# Reading an antibody interface with YabP

The starting design is an antibody Fv whose heavy-chain loops lie across the strands of sporulation protein YabP from Brockia lithotrophica and reach its N-terminal segment.

Target sequence: MVANAGHELALKGRKYLAVSGVVKVDRFDDEEFLVETGEGYLLIRGEGLTLRHLDVEVGDIAIEGRIDEMLYLEEGPGRERRGLFGKLFG

Starting design: VH: QVQLVQSGAEVKKPGASVKVSCKVSGYAIIALIVHWVRQAPGKGLEWMGGFDVFFDTTIYAQKFQGRVTMTEDTSTDTAYMELSSLRSEDTAVYYCATRSIFKSYGNGFDPWGQGTLVTVSS VL: QSVVTQPPSVSAAPGQKVTISCSGSSSDFEGYSFSWYQQLPGTAPKLLIYDNNKRPSGIPDRFSGSKSGTSATLGITGLQTGDEADYYCGTSDDSNIVEVFGGGTKLTVL

This is the structural model for those sequences.
């Protein structure tokens, strides 16, 4: 298996979302995921979101639910979160 | 390490069905596309189909459409291939093989199961 | 009817080099990625090359791959008797699911 395959995002039917190159999942609930990737923070919003797969060593996640928004943030989660940084490879 | 371990050899009569299992360890099957490839004695590799349970996508090779069913049980990380209405021409070694649901991991099948010999004899 | 074609056999002496071709039947193959597999007698196929020219960990650099247009080539240098095997090319379309295999090439090391 290839380690560190870079960041990829694949979405089918606004329901099935797979994300690679994940450094960590900063927070999540059934409406929101905040995911740190090698290409920056990725904010995912929707309804009924569930985490179907997580592998921290490889850096993969799979999310199922209604996907409404996916946004790459120029800065991390809030300015008060100074020190939140970088890449963490497993 | 990702490993694929298949069920044992089977002997079947024409007209019967066979169901071959493929247990995945070392990685979650939901993040893989499981393919089934067969090889008749002395012949080459023949792709039968692939199943991606996470993206809910199944494609069967046209030759097997209507006779093959591929399923997965994500709770046991086990894939299944069932081939019905068996004929003597279906005598072959049946392999499962995987690649990632992520294209960036590469297009190759890695790893492969050890193969399951299915013999169809009258 | 999409097919890829390989020569049925090739041979060379130990220490020599050999190439094995894999030719796609239509222009659609220009956009597809090629993989190569080694099958030793009585064993499952083993991935040698993926994405046209990349080697998985553990595959020595005397195995190489390339693609030009609709055709792919596997190169093997420094042939060893243990390289006697059947070699298959495979190619994947944009679906990431459909696969087409070549008919295989038997390599004999004489």
């Amino acid at each position: 298996m290839v380690a560190n395959a870079g960041h990829e995002l694949a979405l089918k039917g606004r329901k099935y979302l797979a994300v690679s190159g994940v450094v960590k999942v900063d927070r999540f609930d059934d409406e929101e995921f905040l995911v740190e990737t090698g290409e920056g923070y990725l904010l995912i919003r929707g309804e009924g979101l569930t985490l179907r797969h997580l592998d921290v060593e490889v850096g993969d996640i799979a999310i199922e639910g209604r996907i409404d928004e996916m946004l790459y943030l120029e800065e991390g989660p809030g300015r008060e979160r100074r020190g939140l940084f970088g890449k963490l490879f497993g | 390490q990702v490993q694929l371990v298949q069920s044992g050899a089977e002997v079947k009569k024409p007209g019967a069905s066979v169901k071959v299992s493929c247990k995945v360890s070392g990685y979650a099957i939901i993040a893989l596309i499981v393919h089934w490839v067969r090889q008749a004695p002395g012949k080459g590799l023949e792709w039968m189909g692939g199943f991606d349970v996470f993206f809910d996508t199944t494609i069967y090779a046209q030759k097997f459409q209507g006779r093959v069913t591929m399923t997965e049980d994500t709770s046991t990380d086990t894939a299944y291939m069932e081939l019905s209405s068996l004929r003597s021409e279906d005598t072959a070694v049946y392999y499962c093989a995987t690649r990632s649901i992520f294209k960036s991991y590469g297009n190759g099948f890695d790893p492969w199961g050890q193969g399951t010999l299915v013999t169809v004899s009258s | 009817q999409s097919v890829v074609t390989q020569p049925p056999s090739v041979s060379a002496a130990p220490g020599q080099k050999v190439t094995i071709s894999c030719s796609g039947s239509s222009s659609d193959f220009e956009g597809y990625s090629f993989s190569w597999y080694q099958q030793l007698p009585g064993t499952a196929p083993k991935l040698l090359i993926y994405d046209n020219n990349k080697r998985p960990s553990g595959i020595p650099d005397r195995f190489s791959g390339s693609k030009s247009g609709t055709s792919a080539t596997l190169g093997i240098t420094g042939l060893q008797t243990g390289d006697e095997a059947d070699y298959y090319c495979g190619t994947s379309d944009d679906s990431n699911i459909v696969e087409v295999f070549g008919g295989g090439t038997k390599l004999t090391v004489l």

Binder residues carry H: or L: for the heavy or light chain, and target residues have no prefix. Numbering is sequential along each chain. All structures and binding changes here are computed predictions, not observations.

In CDR-H1, H:Tyr27 hydrogen-bonds to Asp60, while H:Ile30 and H:Ala31 rest against His53. In CDR-H2, H:Phe54 and H:Phe55 cover the surface around Tyr16 and Ala18. CDR-H3 sets H:Phe102 against Ala18, Val19 and Ser20, bonds to Glu8 through H:Lys103 and H:Ser104, and reaches Asp60 with H:Tyr105. L:Tyr50 touches Val2.

## 1. H:Ala28 to Tyr, H:Ala31 to Leu, H:Asp56 to Glu

H:Ala28 grazes His53, H:Ala31 rests on it, and the H:Asp56 backbone hydrogen-bonds to Lys12. The predicted binding outcome, compared with the starting design, is a gain, and all three mutations are carried forward.

H:Tyr28 lies against Arg52 and His53 and bonds to the Arg52 backbone, H:Leu31 stays on His53, and H:Glu56 forms a salt bridge with Lys12. H:Phe54 trades Arg52 for Ala10, Leu11 and Lys12, while H:Ile30 loses its contacts. Fuller packing and a longer-reaching acid plausibly help, but their shares cannot be separated.

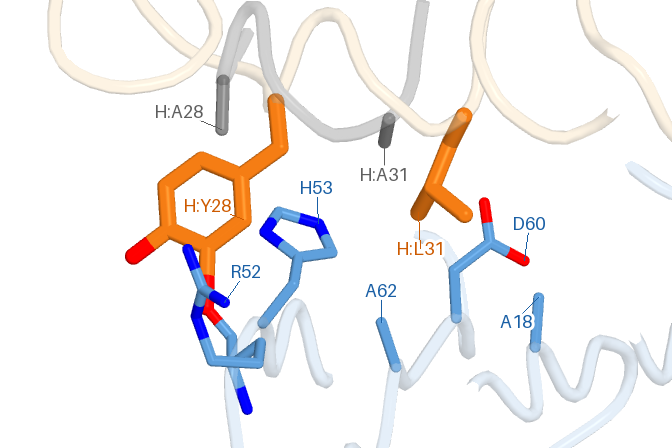
H:Ala31 to Leu and H:Ala28 to Tyr near Arg52 and His53, with old side chains gray, new ones orange and target residues blue. Here and below, any dashes link polar atoms that lie close in one sampled model; the text counts only contacts that most of the models share.

## 2. H:Tyr28 to Arg, H:Phe54 to Met, H:Ile101 to Leu

H:Tyr28 covers Arg52 and His53, H:Phe54 spans Ala10 through Lys12 plus Tyr16 and Ala18, and H:Ile101 brushes Ala10 and Ala18. In silico, this variant should sharply lower affinity.

It has no reliable pose to inspect. Removing aromatic rings and placing a positive charge near Arg52 are possible causes.

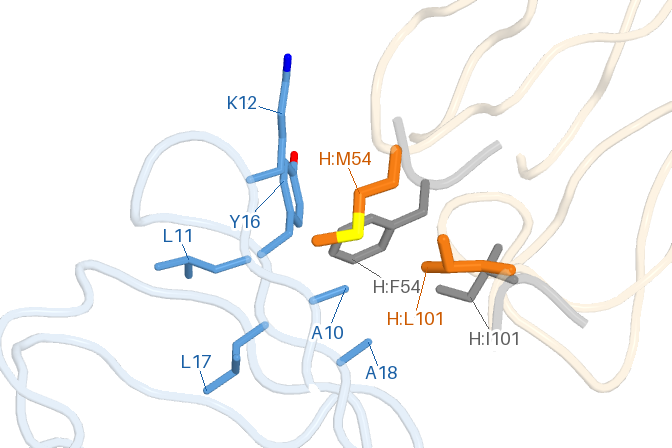
H:Phe54 to Met and H:Ile101 to Leu near Ala10, Lys12 and Ala18.

## 3. H:Ser104 to Phe, H:Tyr105 to Thr

H:Ser104 bonds to Glu8 through backbone and side chain, while H:Tyr105 contacts the N-terminus and Val58 and bonds to Asp60. Predicted binding is greatly diminished by these mutations.

The binder cannot be placed with confidence. A bulky ring may fit poorly in the serine's polar site, although the threonine could also contribute.

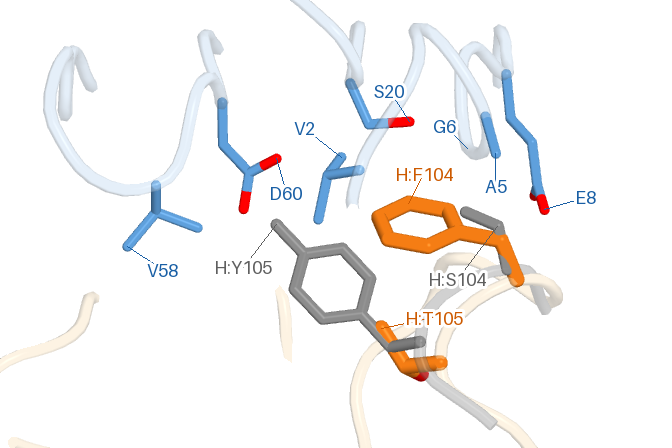
H:Ser104 to Phe and H:Tyr105 to Thr near Glu8, Val58 and Asp60.

## 4. H:Phe54 to Tyr, H:Phe102 to Ala, H:Ser104 to Pro

H:Phe54 occupies the patch around Ala10 and Tyr16, H:Phe102 covers Glu8, Ala18 through Ser20 and Asp60, and H:Ser104 bonds to Glu8. Against the best design so far, the computed outcome is a large loss.

No dependable pose emerges. Alanine removes a broad packing surface and proline cannot donate a backbone hydrogen bond, but any of the three mutations could be responsible.

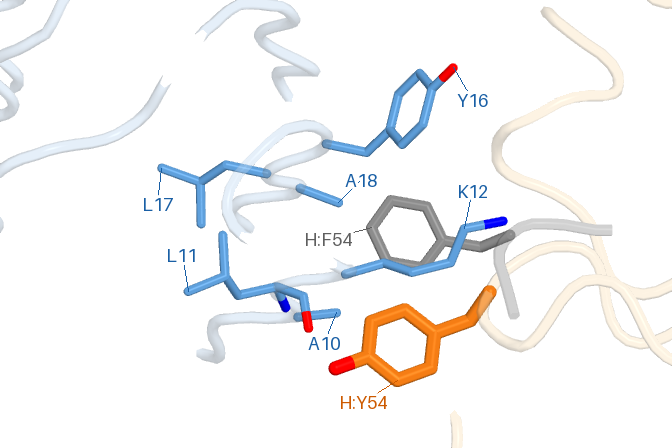
H:Phe54 to Tyr near Ala10, Lys12 and Tyr16, with the variant laid onto the earlier pose.

## 5. H:Ser104 to Lys

The serine that bonds to Glu8 now changes alone. In silico, the mutation should lower affinity.

H:Lys104 keeps the backbone bond to Glu8, touches Ala5 and bonds to the Gly6 backbone, but forms no salt bridge. Met1 loses contact with H:Val2, H:Tyr27 and H:Tyr105, suggesting that the long side chain disturbs the target's N-terminal segment. A nearby opposite charge does not guarantee an ion pair.

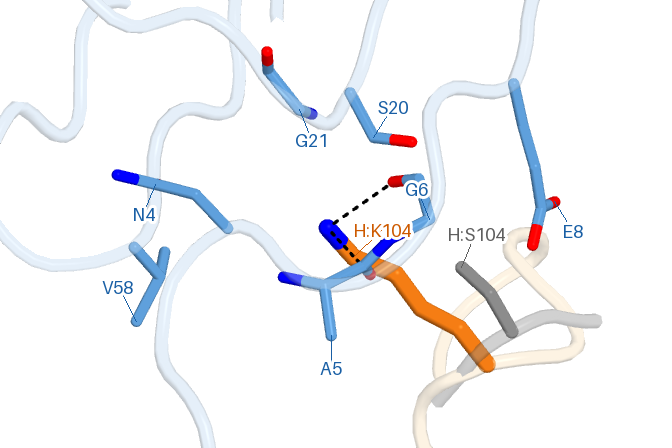
H:Ser104 to Lys near Ala5, Gly6 and Glu8.

## 6. H:Asp110 to Asn

This CDR-H3 aspartate hydrogen-bonds to the Met1 backbone. Modelled binding is essentially unaffected by the mutation, which is not kept.

H:Asn110 makes no lasting target contact, and H:Val2 also leaves Met1. Contacts with a chain end may be worth little because such ends are often mobile.

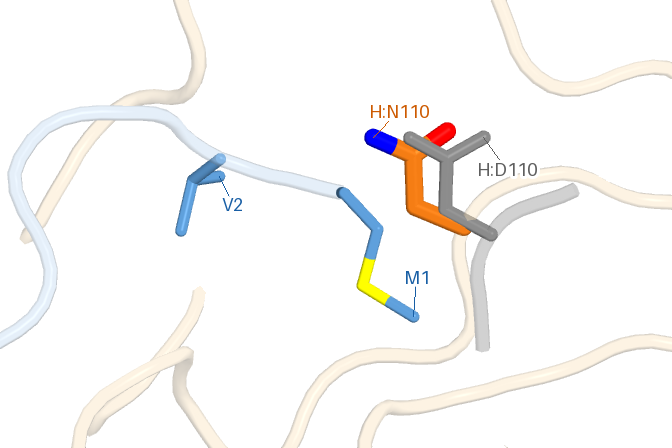
H:Asp110 to Asn near Met1 and Val2.

## 7. H:Tyr27 to Phe, H:Tyr28 to Phe, H:Phe102 to Leu

The tyrosines bond to Asp60 and the Arg52 backbone, respectively, and H:Phe102 lies over Ala18 through Ser20. The predicted outcome, relative to the best design so far, is a large loss.

The pose is uncertain. Both tyrosine hydroxyls and the flat ring at H:102 disappear together, so the cost could lie in hydrogen bonding, packing or both.

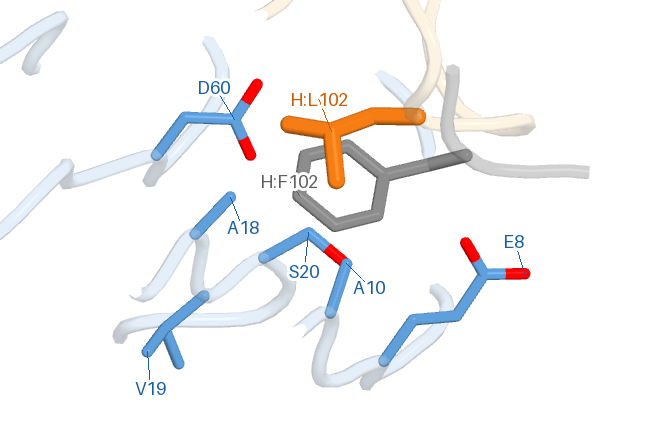
H:Phe102 to Leu near Glu8, Ala18, Val19 and Ser20.

## 8. H:Ser104 to Phe, H:Tyr105 to Gly

H:Ser104 holds Glu8, and H:Tyr105 reaches the N-terminus, Val58 and Asp60. In silico, this pair should greatly lower affinity.

New contacts cannot be assigned reliably. The phenylalanine shared with variant 3 is a suspect, but glycine also removes a side chain and may loosen the loop.

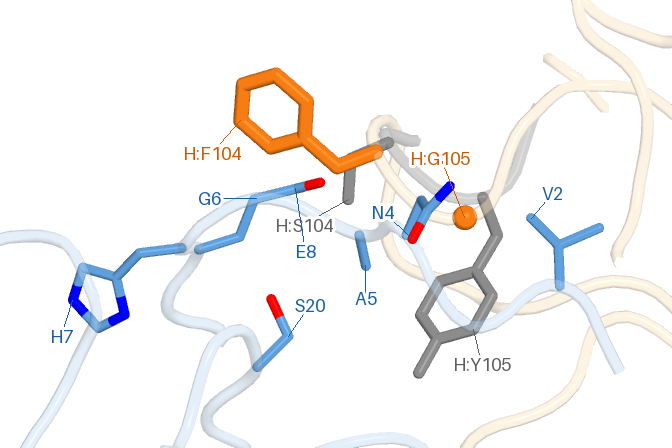
H:Ser104 to Phe and H:Tyr105 to Gly near Ala5, Gly6 and Glu8.

## 9. H:Phe54 to Tyr

H:Phe54 contacts Ala10, Leu11, Lys12, Tyr16 and Ala18, and its backbone bonds to Lys12. Predicted binding is diminished by adding a hydroxyl.

H:Tyr54 retains only the Ala10 contact, and some N-terminal packing is lost elsewhere. The site appears to suit a nonpolar ring, with little room for a polar tip.

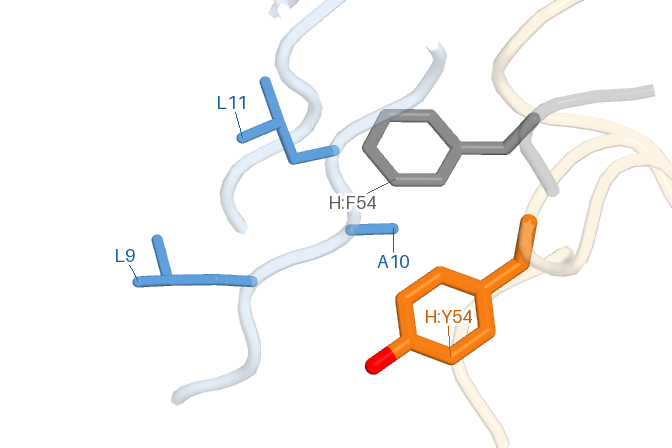
H:Phe54 to Tyr near Leu9, Ala10 and Leu11, with the earlier binder laid onto the variant's pose.

## 10. H:Ile30 to Met

H:Ile30 has had no persistent target contact since variant 1. The computed outcome against the best design so far is a large gain, and the mutation is carried forward.

H:Met30 reaches Tyr16, although the contacts of H:Val2 with Met1 and H:Tyr105 with Val2 lapse. A longer, flexible side chain may settle against the aromatic ring where branched isoleucine cannot.

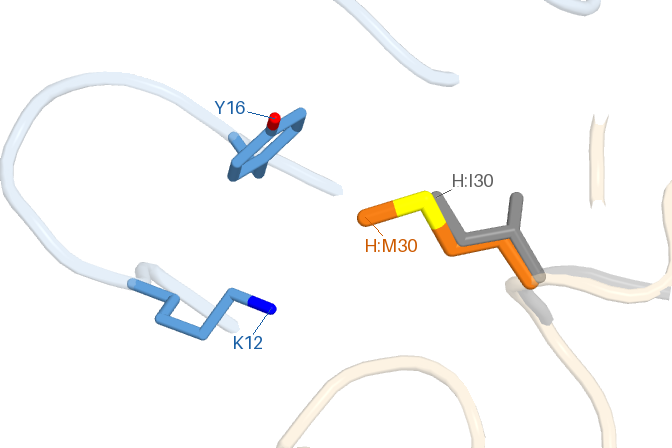
H:Ile30 to Met near Lys12 and Tyr16.

## 11. H:Tyr27 to Trp, H:Phe54 to Glu

H:Tyr27 touches His53 and bonds to Asp60, while H:Phe54 spans the strands bearing Ala10 and Tyr16. In silico, these mutations should lower affinity substantially.

The binder shifts. H:Trp27 meets His53 and Asp55 without bonding to Asp60, H:Glu54 only skims Lys12, and the H:Glu56 salt bridge breaks. A charge in a largely nonpolar site is a likely cause, though it is not isolated here.

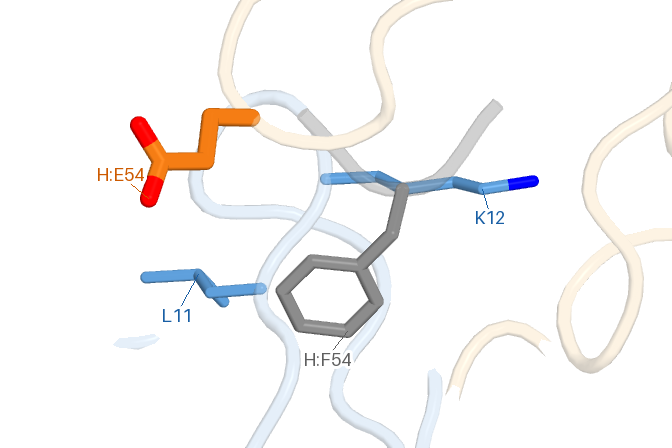
H:Phe54 to Glu near Leu11 and Lys12, with the earlier binder laid onto the variant's pose.

## 12. H:Tyr27 to Asp, H:Leu31 to Phe, H:Phe102 to Tyr

H:Tyr27 bonds to Asp60, H:Leu31 rests on His53, and H:Phe102 covers Glu8, Leu9 and Ala18 through Ser20. Expected binding is greatly diminished by this combination.

No trustworthy pose is found. Repulsion between H:Asp27 and Asp60, or crowding by the larger side chains, remains conjecture.

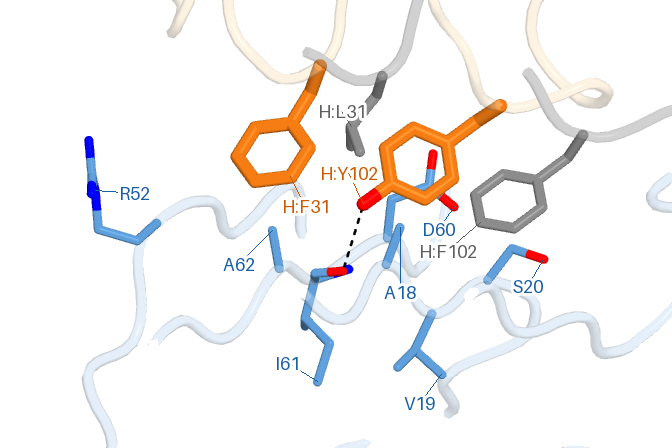
H:Phe102 to Tyr and H:Leu31 to Phe near Ala18, Arg52 and Asp60.

## 13. H:Tyr27 to Thr, H:Tyr28 to Asp, H:Leu31 to Tyr

These residues all touch His53, with H:Tyr27 also reaching Asp60 and H:Tyr28 reaching Arg52 and Ala62. Compared with the best design so far, the predicted outcome is a large loss.

The binding geometry is unresolved. Shrinking both tyrosines probably removes packing that a new ring at H:31 cannot replace.

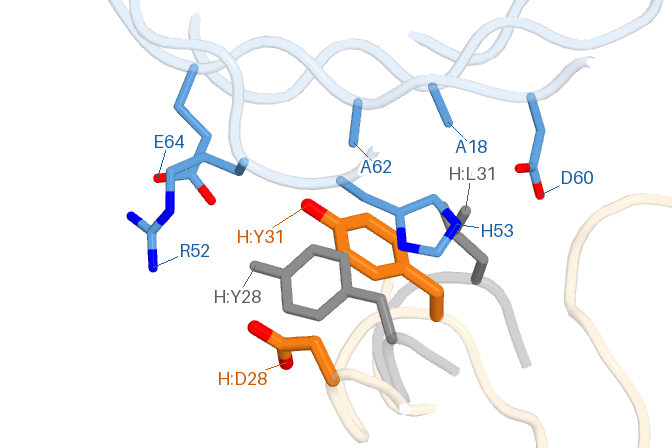
H:Leu31 to Tyr and H:Tyr28 to Asp near Arg52, His53 and Ala62.

## 14. H:Ile101 to Leu, H:Tyr105 to Lys, L:Pro56 to Gly

H:Ile101 brushes Ala10 and Ala18, and H:Tyr105 contacts Ala5, Ser20 and Val58 and bonds to Asp60. L:Pro56 has no stable contact. In silico, the variant should leave affinity about unchanged, and it is not kept.

H:Lys105 forms a salt bridge with Asp60 and bonds to the Val58 backbone, perhaps compensating for the lost ring. The other mutated residues remain peripheral.

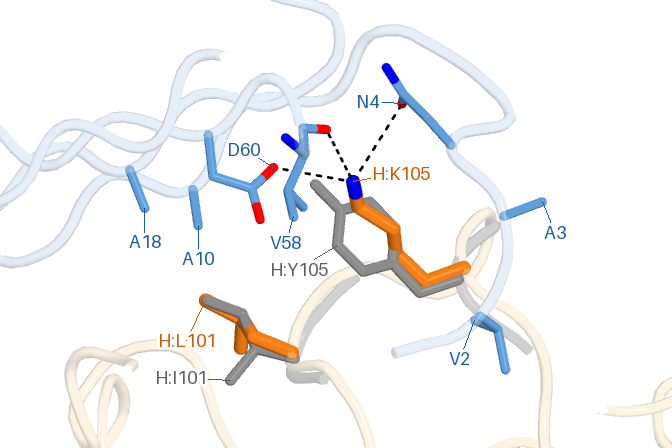
H:Tyr105 to Lys and H:Ile101 to Leu near Ala18, Val58 and Asp60.

## 15. H:Ile29 to Phe, L:Ile97 to Leu

Neither isoleucine, in CDR-H1 or CDR-L3, consistently touches the target. Predicted binding is enhanced by the pair, and both mutations are carried forward.

The replacements make no steady contact either. H:Ser104 gains Ala5, while H:Tyr27 leaves His53, H:Tyr28 leaves Arg52 and H:Met30 leaves Tyr16. These contacts do not explain the gain, and they suggest that methionine's benefit may involve more than touching Tyr16. An effect on loop shape is possible.

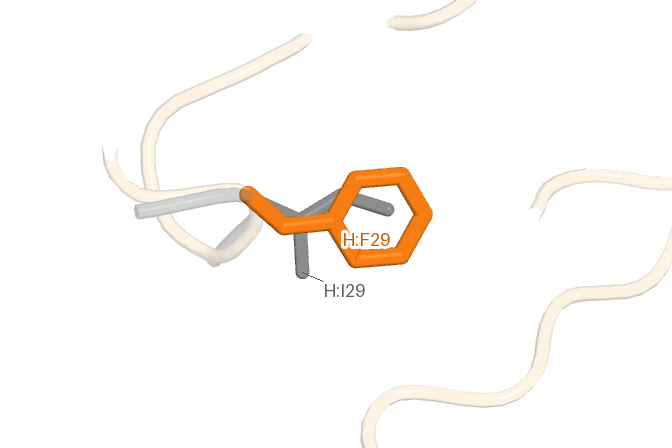
H:Ile29 to Phe, with no target residue close enough to draw.

## 16. H:Ser104 to Asn, H:Tyr105 to Ile

H:Ser104 now touches Ala5 and bonds to Gly6 and Glu8, while H:Tyr105 contacts Ala5, Ser20, Val58 and Asp60. The modelled outcome against the best design so far is a wash, and neither mutation is kept.

H:Asn104 preserves the backbone bond to Glu8 and the bond to Gly6, exchanging the side-chain bond to Glu8 for one to Ser20. H:Ile105 lies against Ser20, Val58 and Asp60. A compact polar residue at H:104 seems sufficient.

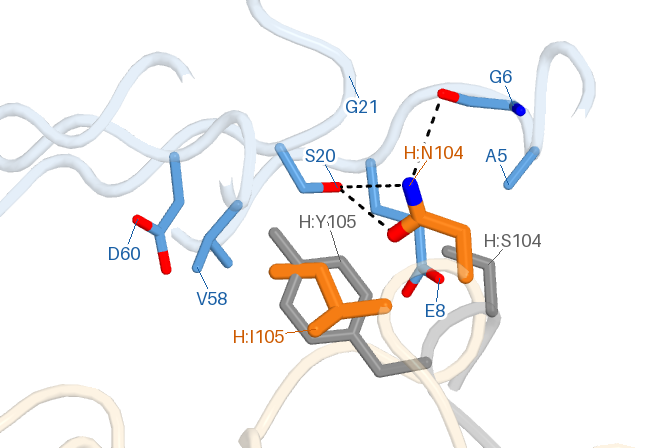
H:Ser104 to Asn and H:Tyr105 to Ile near Glu8, Ser20 and Val58.

## 17. H:Tyr28 to Phe, H:Phe102 to Tyr, L:Tyr50 to Phe

H:Tyr28 rests on His53 and Ala62, H:Phe102 covers Glu8 and Ala18 through Ser20, and framework residue L:Tyr50 now has no lasting contact. In silico, the variant should sharply lower affinity.

The pose changes. H:Tyr102 moves to His53 and Asp60 and bonds to the Ile61 backbone, while H:Phe28 meets Tyr16, Arg52, Ala62 and Glu64. The bonds from H:Tyr27 to Asp60 and H:Lys103 to Glu8 break. The added hydroxyl may drive this rearrangement, but it is never tested alone.

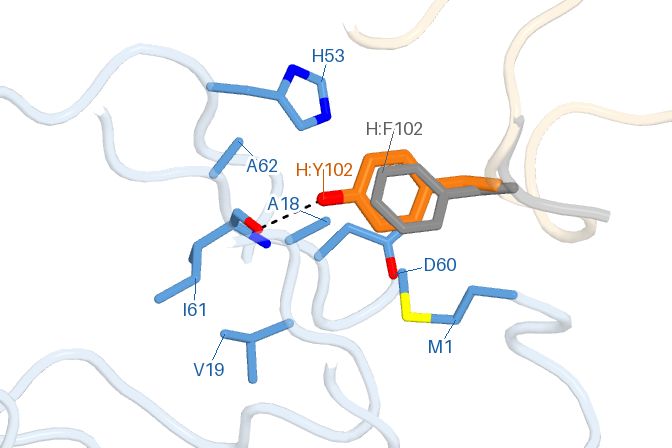
H:Phe102 to Tyr near His53, Asp60 and Ile61, with the earlier binder laid onto the variant's pose.

## 18. H:Tyr105 to Ile, L:Pro56 to Ala

H:Tyr105 bonds to Asp60 and touches Ala5, Ser20 and Val58, while L:Pro56 in CDR-L2 has no regular partner. Computed binding is essentially unaffected, and the mutations are not kept.

H:Ile105 again contacts Ser20, Val58 and Asp60, and H:Tyr27 gains a bond to His53, as it does in variant 16. L:Ala56 stays unengaged. The hydrogen bond from H:Tyr105 appears dispensable when other contacts compensate.

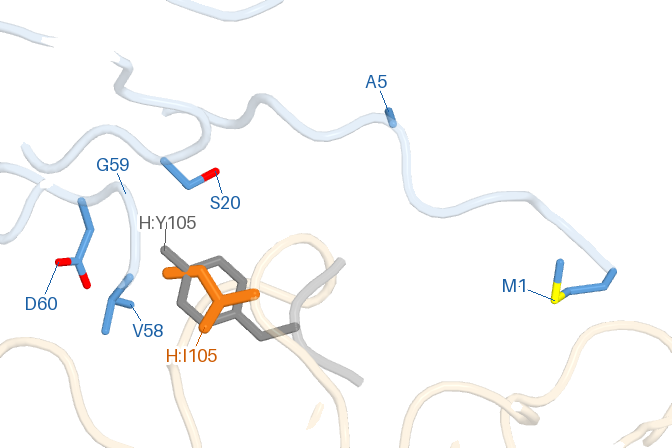
H:Tyr105 to Ile near Ser20, Val58 and Asp60.

## The resulting design and what YabP asks of a binder

Variant 15 is the best overall and is predicted to bind far better than the start. It carries H:Ala28 to Tyr, H:Ile29 to Phe, H:Ile30 to Met, H:Ala31 to Leu, H:Asp56 to Glu and L:Ile97 to Leu, and its interface is modelled with confidence.

Final design: VH: QVQLVQSGAEVKKPGASVKVSCKVSGYYFMLLIVHWVRQAPGKGLEWMGGFDVFFETTIYAQKFQGRVTMTEDTSTDTAYMELSSLRSEDTAVYYCATRSIFKSYGNGFDPWGQGTLVTVSS VL: QSVVTQPPSVSAAPGQKVTISCSGSSSDFEGYSFSWYQQLPGTAPKLLIYDNNKRPSGIPDRFSGSKSGTSATLGITGLQTGDEADYYCGTSDDSNLVEVFGGGTKLTVL

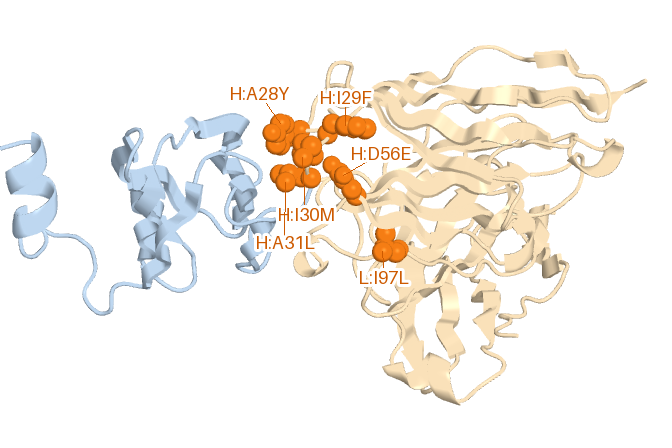
The final complex, with the target pale blue, the binder pale orange and side chains that differ from the start as orange spheres.

The predictions favor a heavy-chain interface with phenylalanines at H:54 and H:102 covering the strands around Ala18. The evidence is direct for H:54, whereas H:102 changes only in combinations. Around this core, the favored design has H:Tyr27 bonding to Asp60, H:Tyr28 against His53, H:Phe55 and H:Glu56 at Lys12, and the backbone of H:103 and H:104 holding Glu8.

They also favor methionine at H:30 and a small polar side chain, serine or asparagine, at H:104. Position H:105 is more permissive, accepting tyrosine, isoleucine or lysine. H:Phe29 and L:Leu97 help as a pair, apparently indirectly.

The predictions argue against polar or charged groups at H:54 and long or bulky residues at H:104. Less directly, they discourage replacing H:Phe102 or the CDR-H1 tyrosines, since every variant that does so is expected to bind far worse.